# Shaping a nanobody against a chaperonin

The target is a protein from Dikarya annotated as a chloroplastic 20 kDa chaperonin, possibly just one domain of it. The binder is a nanobody of 122 residues. All structures and binding effects here are computed estimates, which experiments would still have to confirm.

Target sequence: MSTAIKSAKAIQPLLNRILIQRSKAETKTASGLFLPSSQAEKKLNEGTVLAVGPGGLDDSGKVHKIGLTVGQRVLLPAFGGTPINVGEEEFTLFKESEILAVINE

Starting nanobody: QVQLQESGGGLVQAGGSLRLSCAVSGSFFDIYLQDWYRQAPGKQRELVASLDSQGTINYADSVKGRFTITRDNAKNTVYLQMNSLKPEDTAVYYCHALILPLGRGGPVRHYWGQGTQVTVSS

Structure prediction before any mutation:
Amino acid sequence: MSTAIKSAKAIQPLLNRILIQRSKAETKTASGLFLPSSQAEKKLNEGTVLAVGPGGLDDSGKVHKIGLTVGQRVLLPAFGGTPINVGEEEFTLFKESEILAVINE
Amino acid sequence: QVQLQESGGGLVQAGGSLRLSCAVSGSFFDIYLQDWYRQAPGKQRELVASLDSQGTINYADSVKGRFTITRDNAKNTVYLQMNSLKPEDTAVYYCHALILPLGRGGPVRHYWGQGTQVTVSS
């Protein structure tokens, strides 16, 4: 199967996992032209929440809902998470505990 | 090219109702979030209602029980049914969507409509 159908339903995070697209910086030359893709695709310690799991289990086995919502911008560790390529699109799964902060505005 | 178009705004007396629509047109990979914001003169833009691709809905406390967001997936259109309108609901209402456009693995982008004026007279 070489082609995948793409939607938010294609990847449903389990437990306390969260689907993120890590941000990439656009870099322009002094003349305003975009740099070649190899130089322009710097990964940032930020991402956007695209899907959330139902939540992890606490010590009593009860589900604790994820505290993040789709569309939130988050601060990420410099490395980590599990990358997922779906077609030509890259996403990253993180556990909620690995996400450092919500970035407001 | 992705575009968002609002409709349904206008003037209404307090206690009345309006239904806003926001249609997403163009070519895209996926829509992750469709929501409504509003901005009253001199105030910051605030979230009113959100509906994500997983079906999760959130409302601002000030509109809970009065406003309802729904979606027609076939038309890529969200609706905001606004009931029991109050003068403090007067604002420009903007639709917003988080969309991954088609092409070269680019980033998800925030798309905004032009806004539609809602005025609630006392």
């Amino acid at each position: 199967m070489s082609t995948a159908i793409k939607s938010a339903k294609a990847i449903q995070p389990l437990l306390n996992r969260i689907l993120i697209q890590r941000s990439k910086a656009e870099t322009k030359t002094a003349s305003g032209l975009f740099l070649p893709s190899s130089q322009a695709e710097k990964k940032l310690n930020e991402g956007t929440v695209l899907a959330v799991g139902p939540g992890g289990l606490d010590d009593s086995g009860k589900v604790h809902k994820i505290g993040l919502t789709v569309g939130q911008r988050v601060l990420l560790p410099a490395f980590g998470g599990t990358p997922i390529n779906v077609g030509e699109e890259e996403f990253t799964l993180f556990k909620e505990s690995e996400i450092l902060a919500v970035i407001n505005e | 090219q992705v575009q968002l178009q609002e409709s349904g705004g206008g003037l209404v007396q307090a206690g009345g109702s309006l239904r806003l629509s926001c249609a997403v047109s163009g070519s895209f990979f996926d829509i992750y979030l469709q929501d409504w914001y509003r901005q009253a003169p001199g105030k910051q833009r605030e979230l009113v209602a959100s509906l994500d691709s997983q079906g999760t809905i959130n409302y601002a406390d000030s509109v809970k029980g009065r406003f309802t967001i729904t979606r027609d997936n076939a038309k890529n259109t969200v609706y905001l049914q606004m009931n029991s309108l109050k003068p403090e609901d007067t604002a420009v209402y903007y639709c917003h969507a988080l969309i991954l456009p088609l092409g070269r693995g680019g980033p998800v982008r925030h798309y905004w409509g032009q806004g539609t004026q809602v005025t609630v007279s006392s």

Numbering runs sequentially along each chain. The target's site includes a short helical stretch at Ala8 and Lys9, the segment from Gln21 to Lys24, strand residues around Leu50, and loops holding Val70 and Glu89. The nanobody meets it with all three binding loops, CDR1, CDR2 and CDR3.

Each variant is built on the best design so far and compared with it. Replaced residues always belong to the binder, and the residues they contact belong to the target.

## 1. D30V/L33F

Q: In CDR1, Asp30 rests on Ser7 and hydrogen-bonds to the Ala8 backbone, while Leu33 lies against Val70. True or false: D30V/L33F changes predicted binding very little.

A: False; it deteriorates sharply, and the starting design stays. No reliable binding geometry emerges. Valine cannot make aspartate's side-chain hydrogen bond, and phenylalanine may crowd Val70, so either could be responsible.

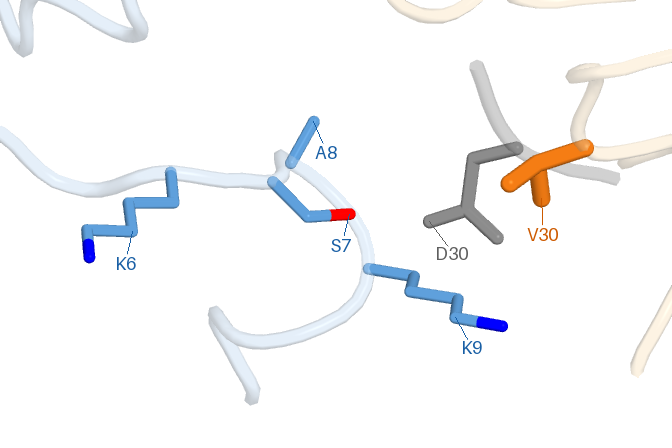
D30V beside target Ser7, Ala8 and Lys9, with the old side chain gray, the new one orange and target residues blue. Throughout, dashed lines are the polar contacts of just the one model drawn; some don't hold up in repeat predictions, and the text doesn't count them.

## 2. Y32L/V108L

Q: Tyr32 in CDR1 touches Ala8 and Leu50. Val108 in CDR3 touches Thr48 and Leu50, and its backbone bonds to Gln21. Is predicted binding with Y32L/V108L increased, decreased or unchanged?

A: Decreased, so both replacements are dropped. The modelled placement is uncertain. Both residues share Leu50, where shape may matter more than simply being hydrophobic.

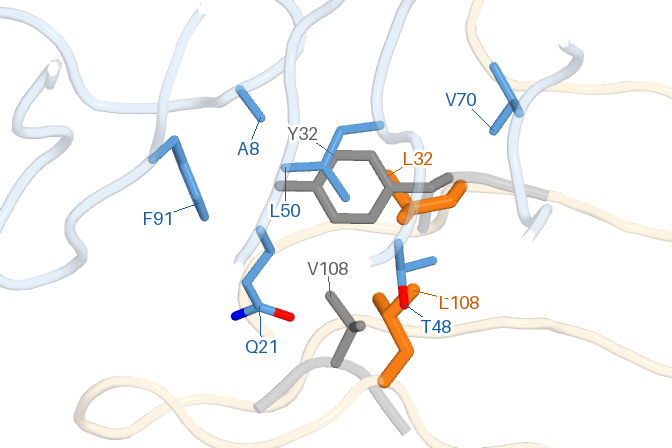
Y32L and V108L with target Ala8, Gln21, Thr48 and Leu50.

## 3. G105S/G106R

Q: In CDR3, Gly105 grazes Glu89, and the Gly106 backbone hydrogen-bonds to Gln21. For predicted binding, is G105S/G106R an improvement or a regression?

A: An improvement, and both are kept. Both new residues make backbone hydrogen bonds to Glu89, and binder Tyr32 reaches Lys9. The Gln21 bond from position 106 disappears, as do binder Asp30's bond to Ala8 and Leu100's contact with Glu89. Replacing two glycines may steady the loop, and arginine's charge plausibly suits the nearby glutamate.

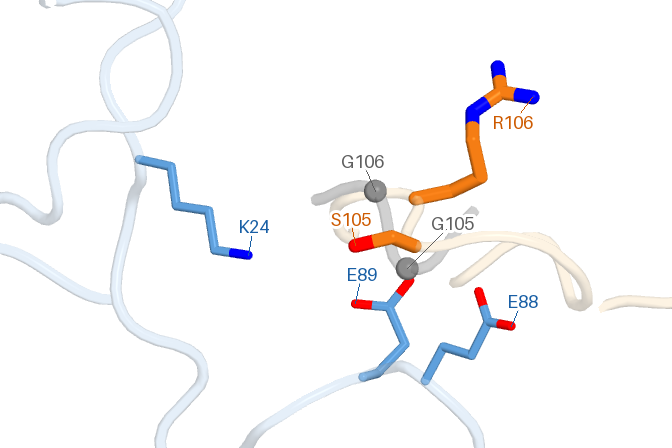
G105S and G106R near target Lys24, Glu88 and Glu89.

## 4. L98M/R106V

Q: In CDR3, Leu98 sits against Thr48, and the Arg106 backbone bonds to Glu89. Should we expect L98M/R106V to leave binding intact, or change it?

A: Change it, for the worse in the prediction, so it is set aside. Met98 keeps Thr48 and adds Gly71, Val106 bonds through its backbone to Gln21 instead, and binder Asp30 regains its Ala8 bond. These contacts hardly explain a decline, though losing a positive charge near Glu89 might.

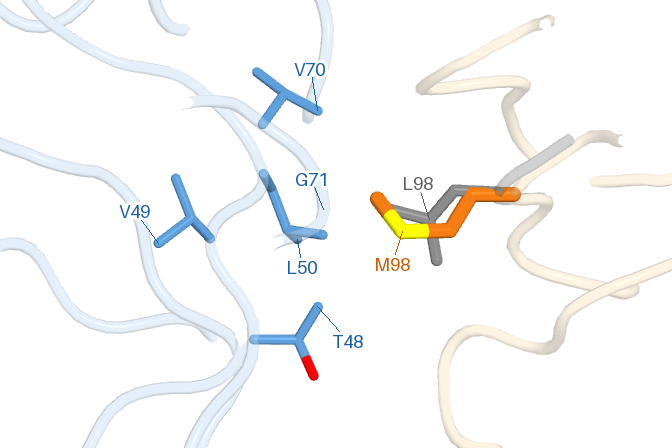
L98M near target Thr48, Leu50 and Gly71.

## 5. D52L/L98S

Q: Asp52 in CDR2 touches Val70, and Leu98 touches Thr48. With D52L/L98S, would the binder be predicted to hold on more firmly?

A: No, far less firmly, and neither is kept. The complex cannot be modelled with confidence. Serine may leave a gap beside Thr48, or leucine may fit poorly against Val70.

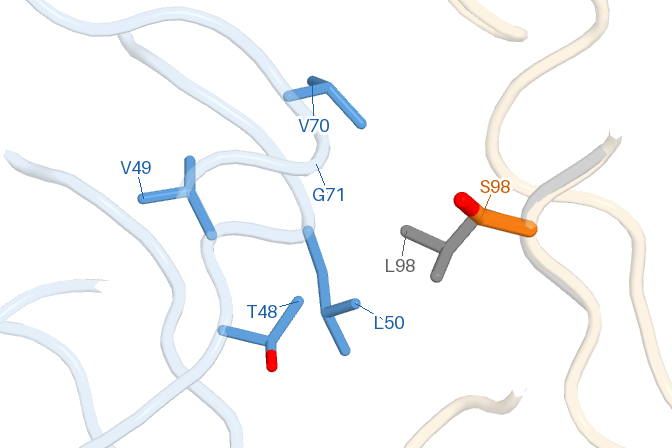
L98S, laid onto the earlier design's pose, near target Thr48, Leu50 and Gly71.

## 6. S53F/P107R

Q: Ser53 in CDR2 only brushes Lys9 and Leu50, and Pro107 in CDR3 only brushes Gln21. True or false: S53F/P107R changes predicted binding very little.

A: False; it improves, giving a new best design so far. Phe53 settles against Lys9 and Ala51. Arg107 lies along Gln21, Lys24 and Glu89, hydrogen-bonds to the Arg22 backbone and forms a salt bridge with Glu89, despite the like charge of Lys24 nearby.

Elsewhere in the binder, Asp30 pairs with Lys9's charge, Tyr32 bonds to its backbone, and Arg106 bonds to the Lys6 backbone. Ser105 lets go of Glu89, and Val108 of Thr48. Both larger side chains probably fill underused space, but their shares cannot be separated.

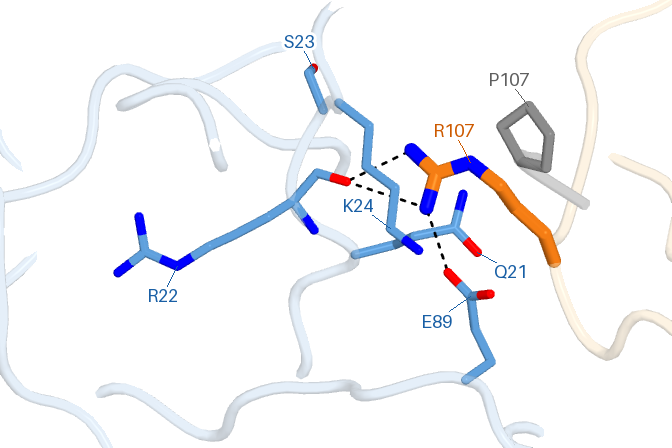
P107R among target Gln21, Arg22, Lys24 and Glu89.

## 7. L33R/L100I

Q: Leu33 lies against Val70, while Leu100 in CDR3 scarcely reaches Ser7. Does L33R/L100I increase predicted binding, decrease it or leave it unchanged?

A: It increases it, and both carry forward. Arg33 still leans on Val70 and adds a hydrogen bond to its backbone, while Ile100 finds Phe91. Binder Arg106 gains contacts with Gln21 and Glu89, and Val108 recovers Thr48, although Asp30 loses its salt bridge. Arginine may suit this spot because its stem can pack while its tip donates hydrogen bonds.

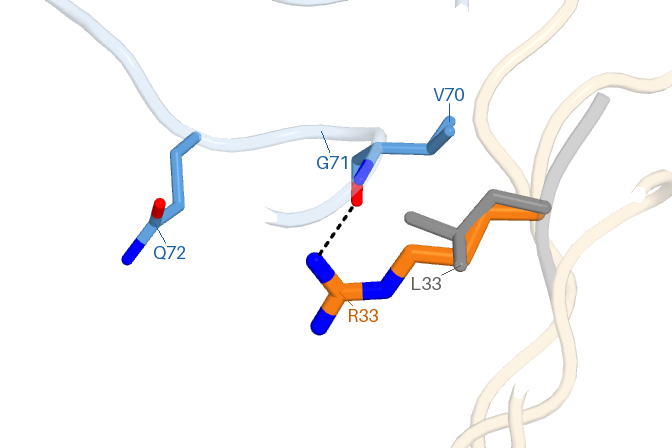
L33R beside target Val70, Gly71 and Gln72.

## 8. F53L/R106D

Q: Phe53 rests on Lys9 and Ala51. Arg106 touches Glu89, bonds to the Lys6 backbone and uses its own backbone to bond to Gln21. Is F53L/R106D a predicted improvement or regression?

A: A large regression, so it is discarded. No dependable arrangement is found. Aspartate would bring negative charge toward Glu89, and leucine offers Lys9 less surface than a ring does.

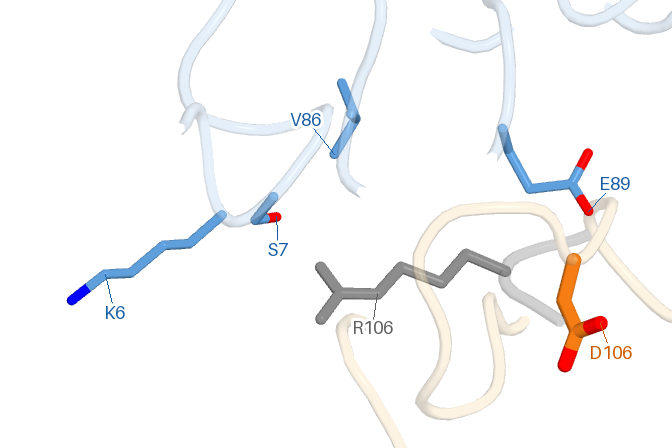
R106D, laid onto the earlier design's pose, near target Lys6, Val86 and Glu89.

## 9. R33I/R106L

Q: Arg33 and Arg106 hydrogen-bond to the backbone at Val70 and Lys6 respectively. Should we expect R33I/R106L to preserve binding, or change it?

A: Change it; predicted binding weakens, and both arginines stay. Ile33 still touches Val70, and Leu106 keeps Gln21 and Glu89 while adding Val86. The bonds to Val70 and Lys6 vanish, however, and hydrophobic contact apparently does not make up for them.

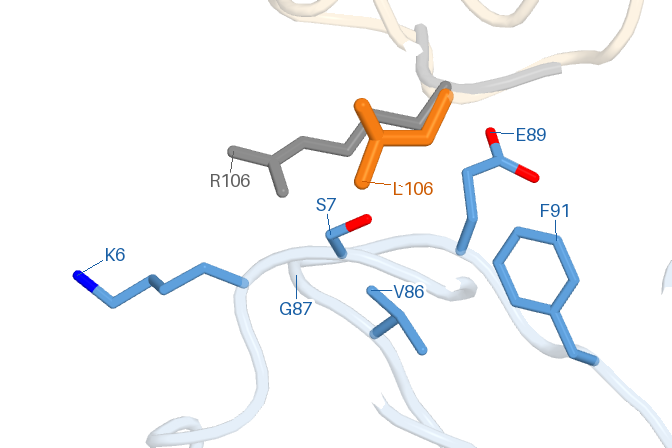
R106L near target Lys6, Val86 and Glu89.

## 10. F53L/R107D

Q: Phe53 covers Lys9 and Ala51, and Arg107 bridges the Arg22 backbone and Glu89. Would F53L/R107D give a firmer predicted hold?

A: No, a much weaker one, and it is dropped. Leu53 retains only Lys9, and Asp107 merely skims Gln21, Ser23 and Lys24. The nanobody shifts: its Ile31 and Tyr32 leave Lys9, while its Phe29 meets Val86, Glu89 and Phe91. Reversing the charge beside Glu89 is a likely contributor, though F53L appears in both this variant and variant 8.

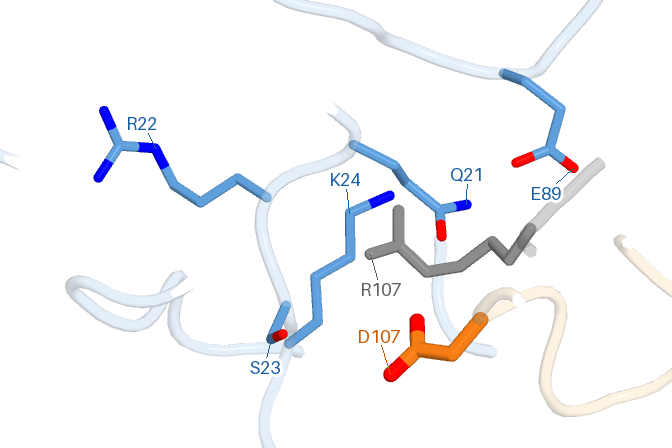
R107D among target Gln21, Ser23, Lys24 and Glu89.

## 11. F53Q/R107Q

Q: Again Phe53 starts on Lys9 and Ala51, and Arg107 is paired with Glu89. True or false: F53Q/R107Q changes predicted binding very little.

A: False; it deteriorates, and neither is kept. Gln53 touches Lys9 and bonds to the Leu50 backbone, while Gln107 touches Ser23 and bonds to the Lys24 backbone. Binder Arg104 reaches target Phe34, but binder Tyr32 and Arg106 lose hydrogen bonds, and Arg33 no longer packs against Val70. The new neutral bonds seem a poor trade for a ring and a salt bridge.

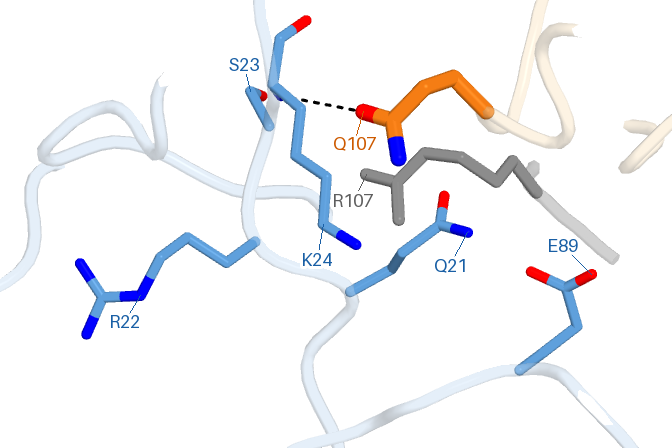
R107Q among target Ser23, Lys24 and Glu89.

## 12. D30N/I31V/Q54L/R107Q

Q: Asp30 bonds to Ser7 and touches Lys9, to which the neighboring Ile31 backbone bonds. Gln54 in CDR2 touches Ala51 and bonds to the Val52 backbone, and Arg107 holds Glu89. Under D30N/I31V/Q54L/R107Q, is predicted binding increased, decreased or unchanged?

A: Decreased, so all four are left behind. Asn30 only grazes Ala8 and Lys9, Val31 has no stable partner, Leu54 moves to Gln12, and Gln107 again takes Ser23 and Lys24. The binder repositions, its Tyr32 leaving Lys9 and its Asp52 leaving Val70. New contacts from binder Phe29 and Leu98 apparently cannot offset the lost polar anchors.

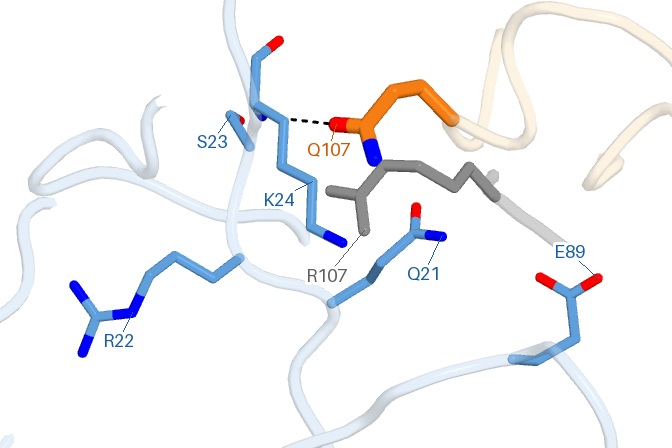
R107Q near target Arg22, Ser23, Lys24 and Glu89.

## 13. R33L/D52N

Q: Arg33 and Asp52 both touch Val70, and Arg33 also bonds to its backbone. In predicted binding, is R33L/D52N an improvement or a regression?

A: A large regression, and it is not kept. Leu33 packs without the hydrogen bond, and Asn52 makes only glancing contact, although binder Leu98 picks up Thr48. Loosening two holds on Val70 at once may be costly, but the contacts only partly explain so large a fall.

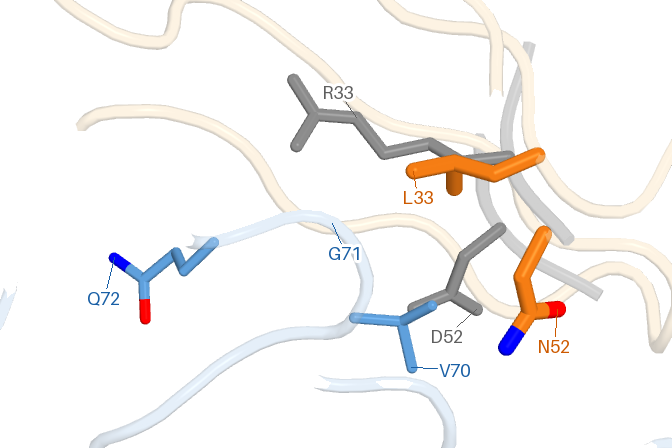
R33L and D52N around target Val70 and Gly71.

## 14. D30Y/V108I

Q: Asp30 engages Ser7 and Lys9, while Val108 sits on Thr48 and Leu50 with its backbone bonded to Gln21. Should we expect D30Y/V108I to leave binding intact?

A: No; predicted binding becomes far worse, and both are dropped. The model offers no trustworthy placement. Both replacements add bulk where room may be limited, and tyrosine also removes a negative charge beside Lys9.

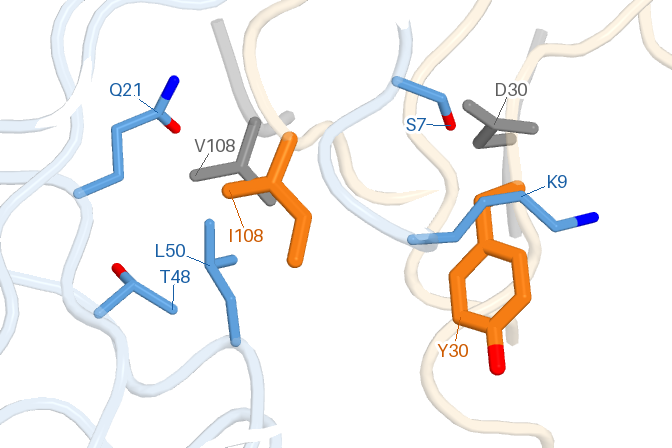
D30Y and V108I with target Ser7, Lys9, Gln21, Thr48 and Leu50.

## 15. Q54M/R107S

Q: Gln54 touches Ala51 and bonds to the Val52 backbone, and Arg107 spans Gln21, Arg22, Lys24 and Glu89. With Q54M/R107S, is the binder predicted to hold more firmly?

A: No, far less firmly, so the best design so far stands. Met54 keeps Ala51 but loses the hydrogen bond, Ser107 scarcely reaches Gln21 and Glu89, and binder Phe53 slips off Ala51. Methionine probably lacks the polarity needed here, and serine the length and charge.

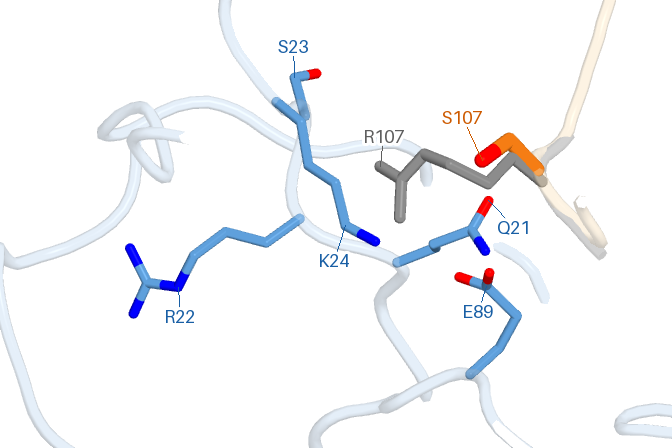
R107S among target Gln21, Arg22, Lys24 and Glu89.

## 16. Y32D/L102F/R106Y/R107T

Q: Tyr32 touches Lys9 and Leu50 and bonds to the Lys9 backbone. In CDR3, Leu102 brushes Lys6, and Arg106 and Arg107 both meet Glu89. True or false: Y32D/L102F/R106Y/R107T changes predicted binding very little.

A: False; it deteriorates greatly, and none is kept. No convincing complex emerges. Losing the ring on Leu50 and both positive charges near Glu89 could each contribute.

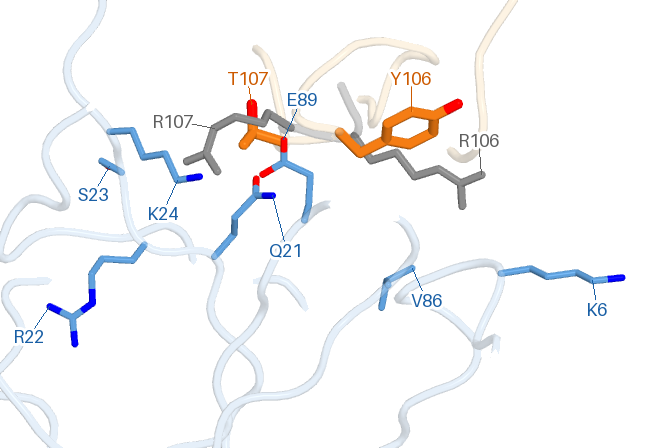
R106Y and R107T, laid onto the earlier design's pose, near target Lys6, Gln21 and Glu89.

## 17. F28S/Q34T/D52T/T56E

Q: Phe28 and Gln34 in CDR1 and Thr56 in CDR2 make no lasting target contact, while Asp52 touches Val70. Is predicted binding with F28S/Q34T/D52T/T56E increased, decreased or unchanged?

A: Increased, and all four carry forward. Glu56 hydrogen-bonds to Thr69, Thr52 maintains the Val70 contact, and binder Phe53 now touches Val70 too. Glutamate's reach and threonine's compact, partly nonpolar shape plausibly suit this target loop. Ser28 and Thr34 make no lasting contact, but indirect effects cannot be excluded.

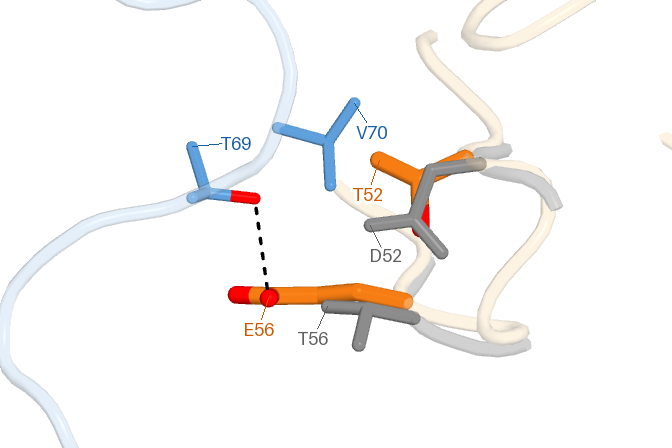
D52T and T56E beside target Thr69 and Val70.

## 18. D30N/I31P/S105D/R107Y

Q: Asp30 engages Ser7 and Lys9, and the Ile31 backbone bonds to Lys9. Ser105 grazes Glu89, with which Arg107 forms its salt bridge. Is D30N/I31P/S105D/R107Y a predicted improvement or regression?

A: A regression, so it is set aside. Asn30 makes a backbone bond to Lys9, which Pro31 only skims. Asp105 forms a salt bridge with Lys24, and Tyr107 lies on Gln21 and Lys24 without engaging Glu89. Binder Tyr32 and Arg106 also lose their bonds to Lys9 and Lys6. The new charge pair apparently cannot repay these losses.

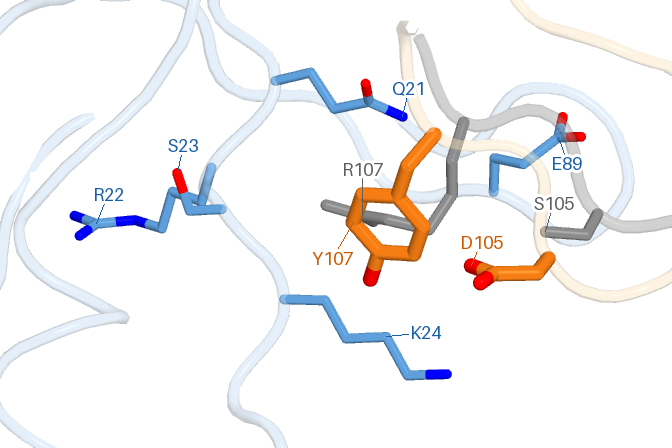
S105D and R107Y among target Gln21, Lys24 and Glu89.

## 19. E56L/L102T

Q: Glu56 hydrogen-bonds to Thr69, and Leu102 lightly touches Lys6. Should we expect E56L/L102T to leave binding intact, or change it?

A: Change it, for the worse in the prediction, and neither is kept. Leu56 rests on Thr69 without bonding, Thr102 has no stable contact, and binder Arg33 loses its bond to Val70. This suggests that the target loop favors hydrogen-bonding partners over packing alone.

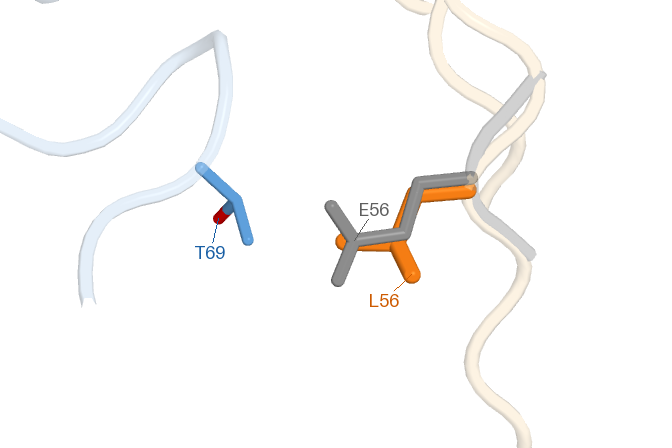
E56L beside target Thr69.

## What this target wants

The best design overall is variant 17, which combines its own replacements with those of variants 3, 6 and 7. Its predicted binding is far better than the starting nanobody's, and its interface is modelled with confidence.

Final nanobody: QVQLQESGGGLVQAGGSLRLSCAVSGSSFDIYRTDWYRQAPGKQRELVASLTFQGEINYADSVKGRFTITRDNAKNTVYLQMNSLKPEDTAVYYCHALIIPLGRSRRVRHYWGQGTQVTVSS

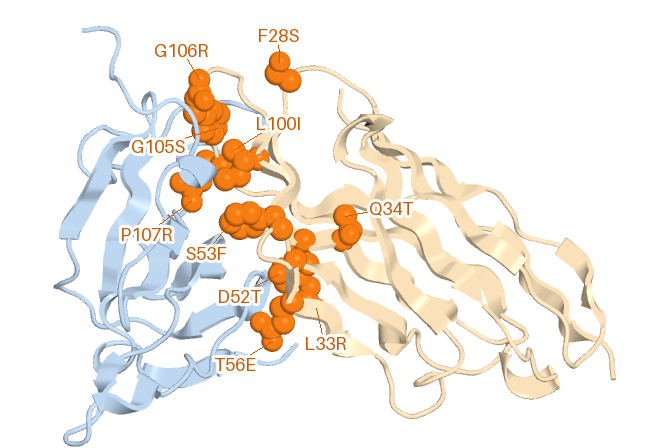
The whole final complex, with the target pale blue, the binder pale orange and side chains that differ from the start as orange spheres.

Every variant changes several residues, so preferences at single positions remain inferences. In CDR3, the predictions favor long, positive side chains at binder positions 106 and 107, where arginines meet target Glu89 and bond to the target backbone at Lys6 and Arg22. Hydrophobic binder residues add packing: Leu98 on Gly71, Ile100 on Phe91, and compact Val108 on Thr48 and Leu50.

Around target Lys9, they favor a small acidic residue at binder position 30, a backbone hydrogen bond from position 31, and aromatic rings at 32 and 53. Toward target Val70, they favor arginine at 33 for both packing and bonding, with threonine at 52 alongside. Binder Gln54 supplies hydrogen bonds to target Gln12 and Val52, and binder Glu56 supplies one to Thr69.

The predictions disfavor acidic or shorter side chains in place of the arginines at 106 and 107, extra bulk at 30 or 108, and loss of either aromatic ring. They also disfavor trading the hydrogen-bonding side chains at 33, 54 and 56 for purely hydrophobic ones, even when the replacement still touches the target.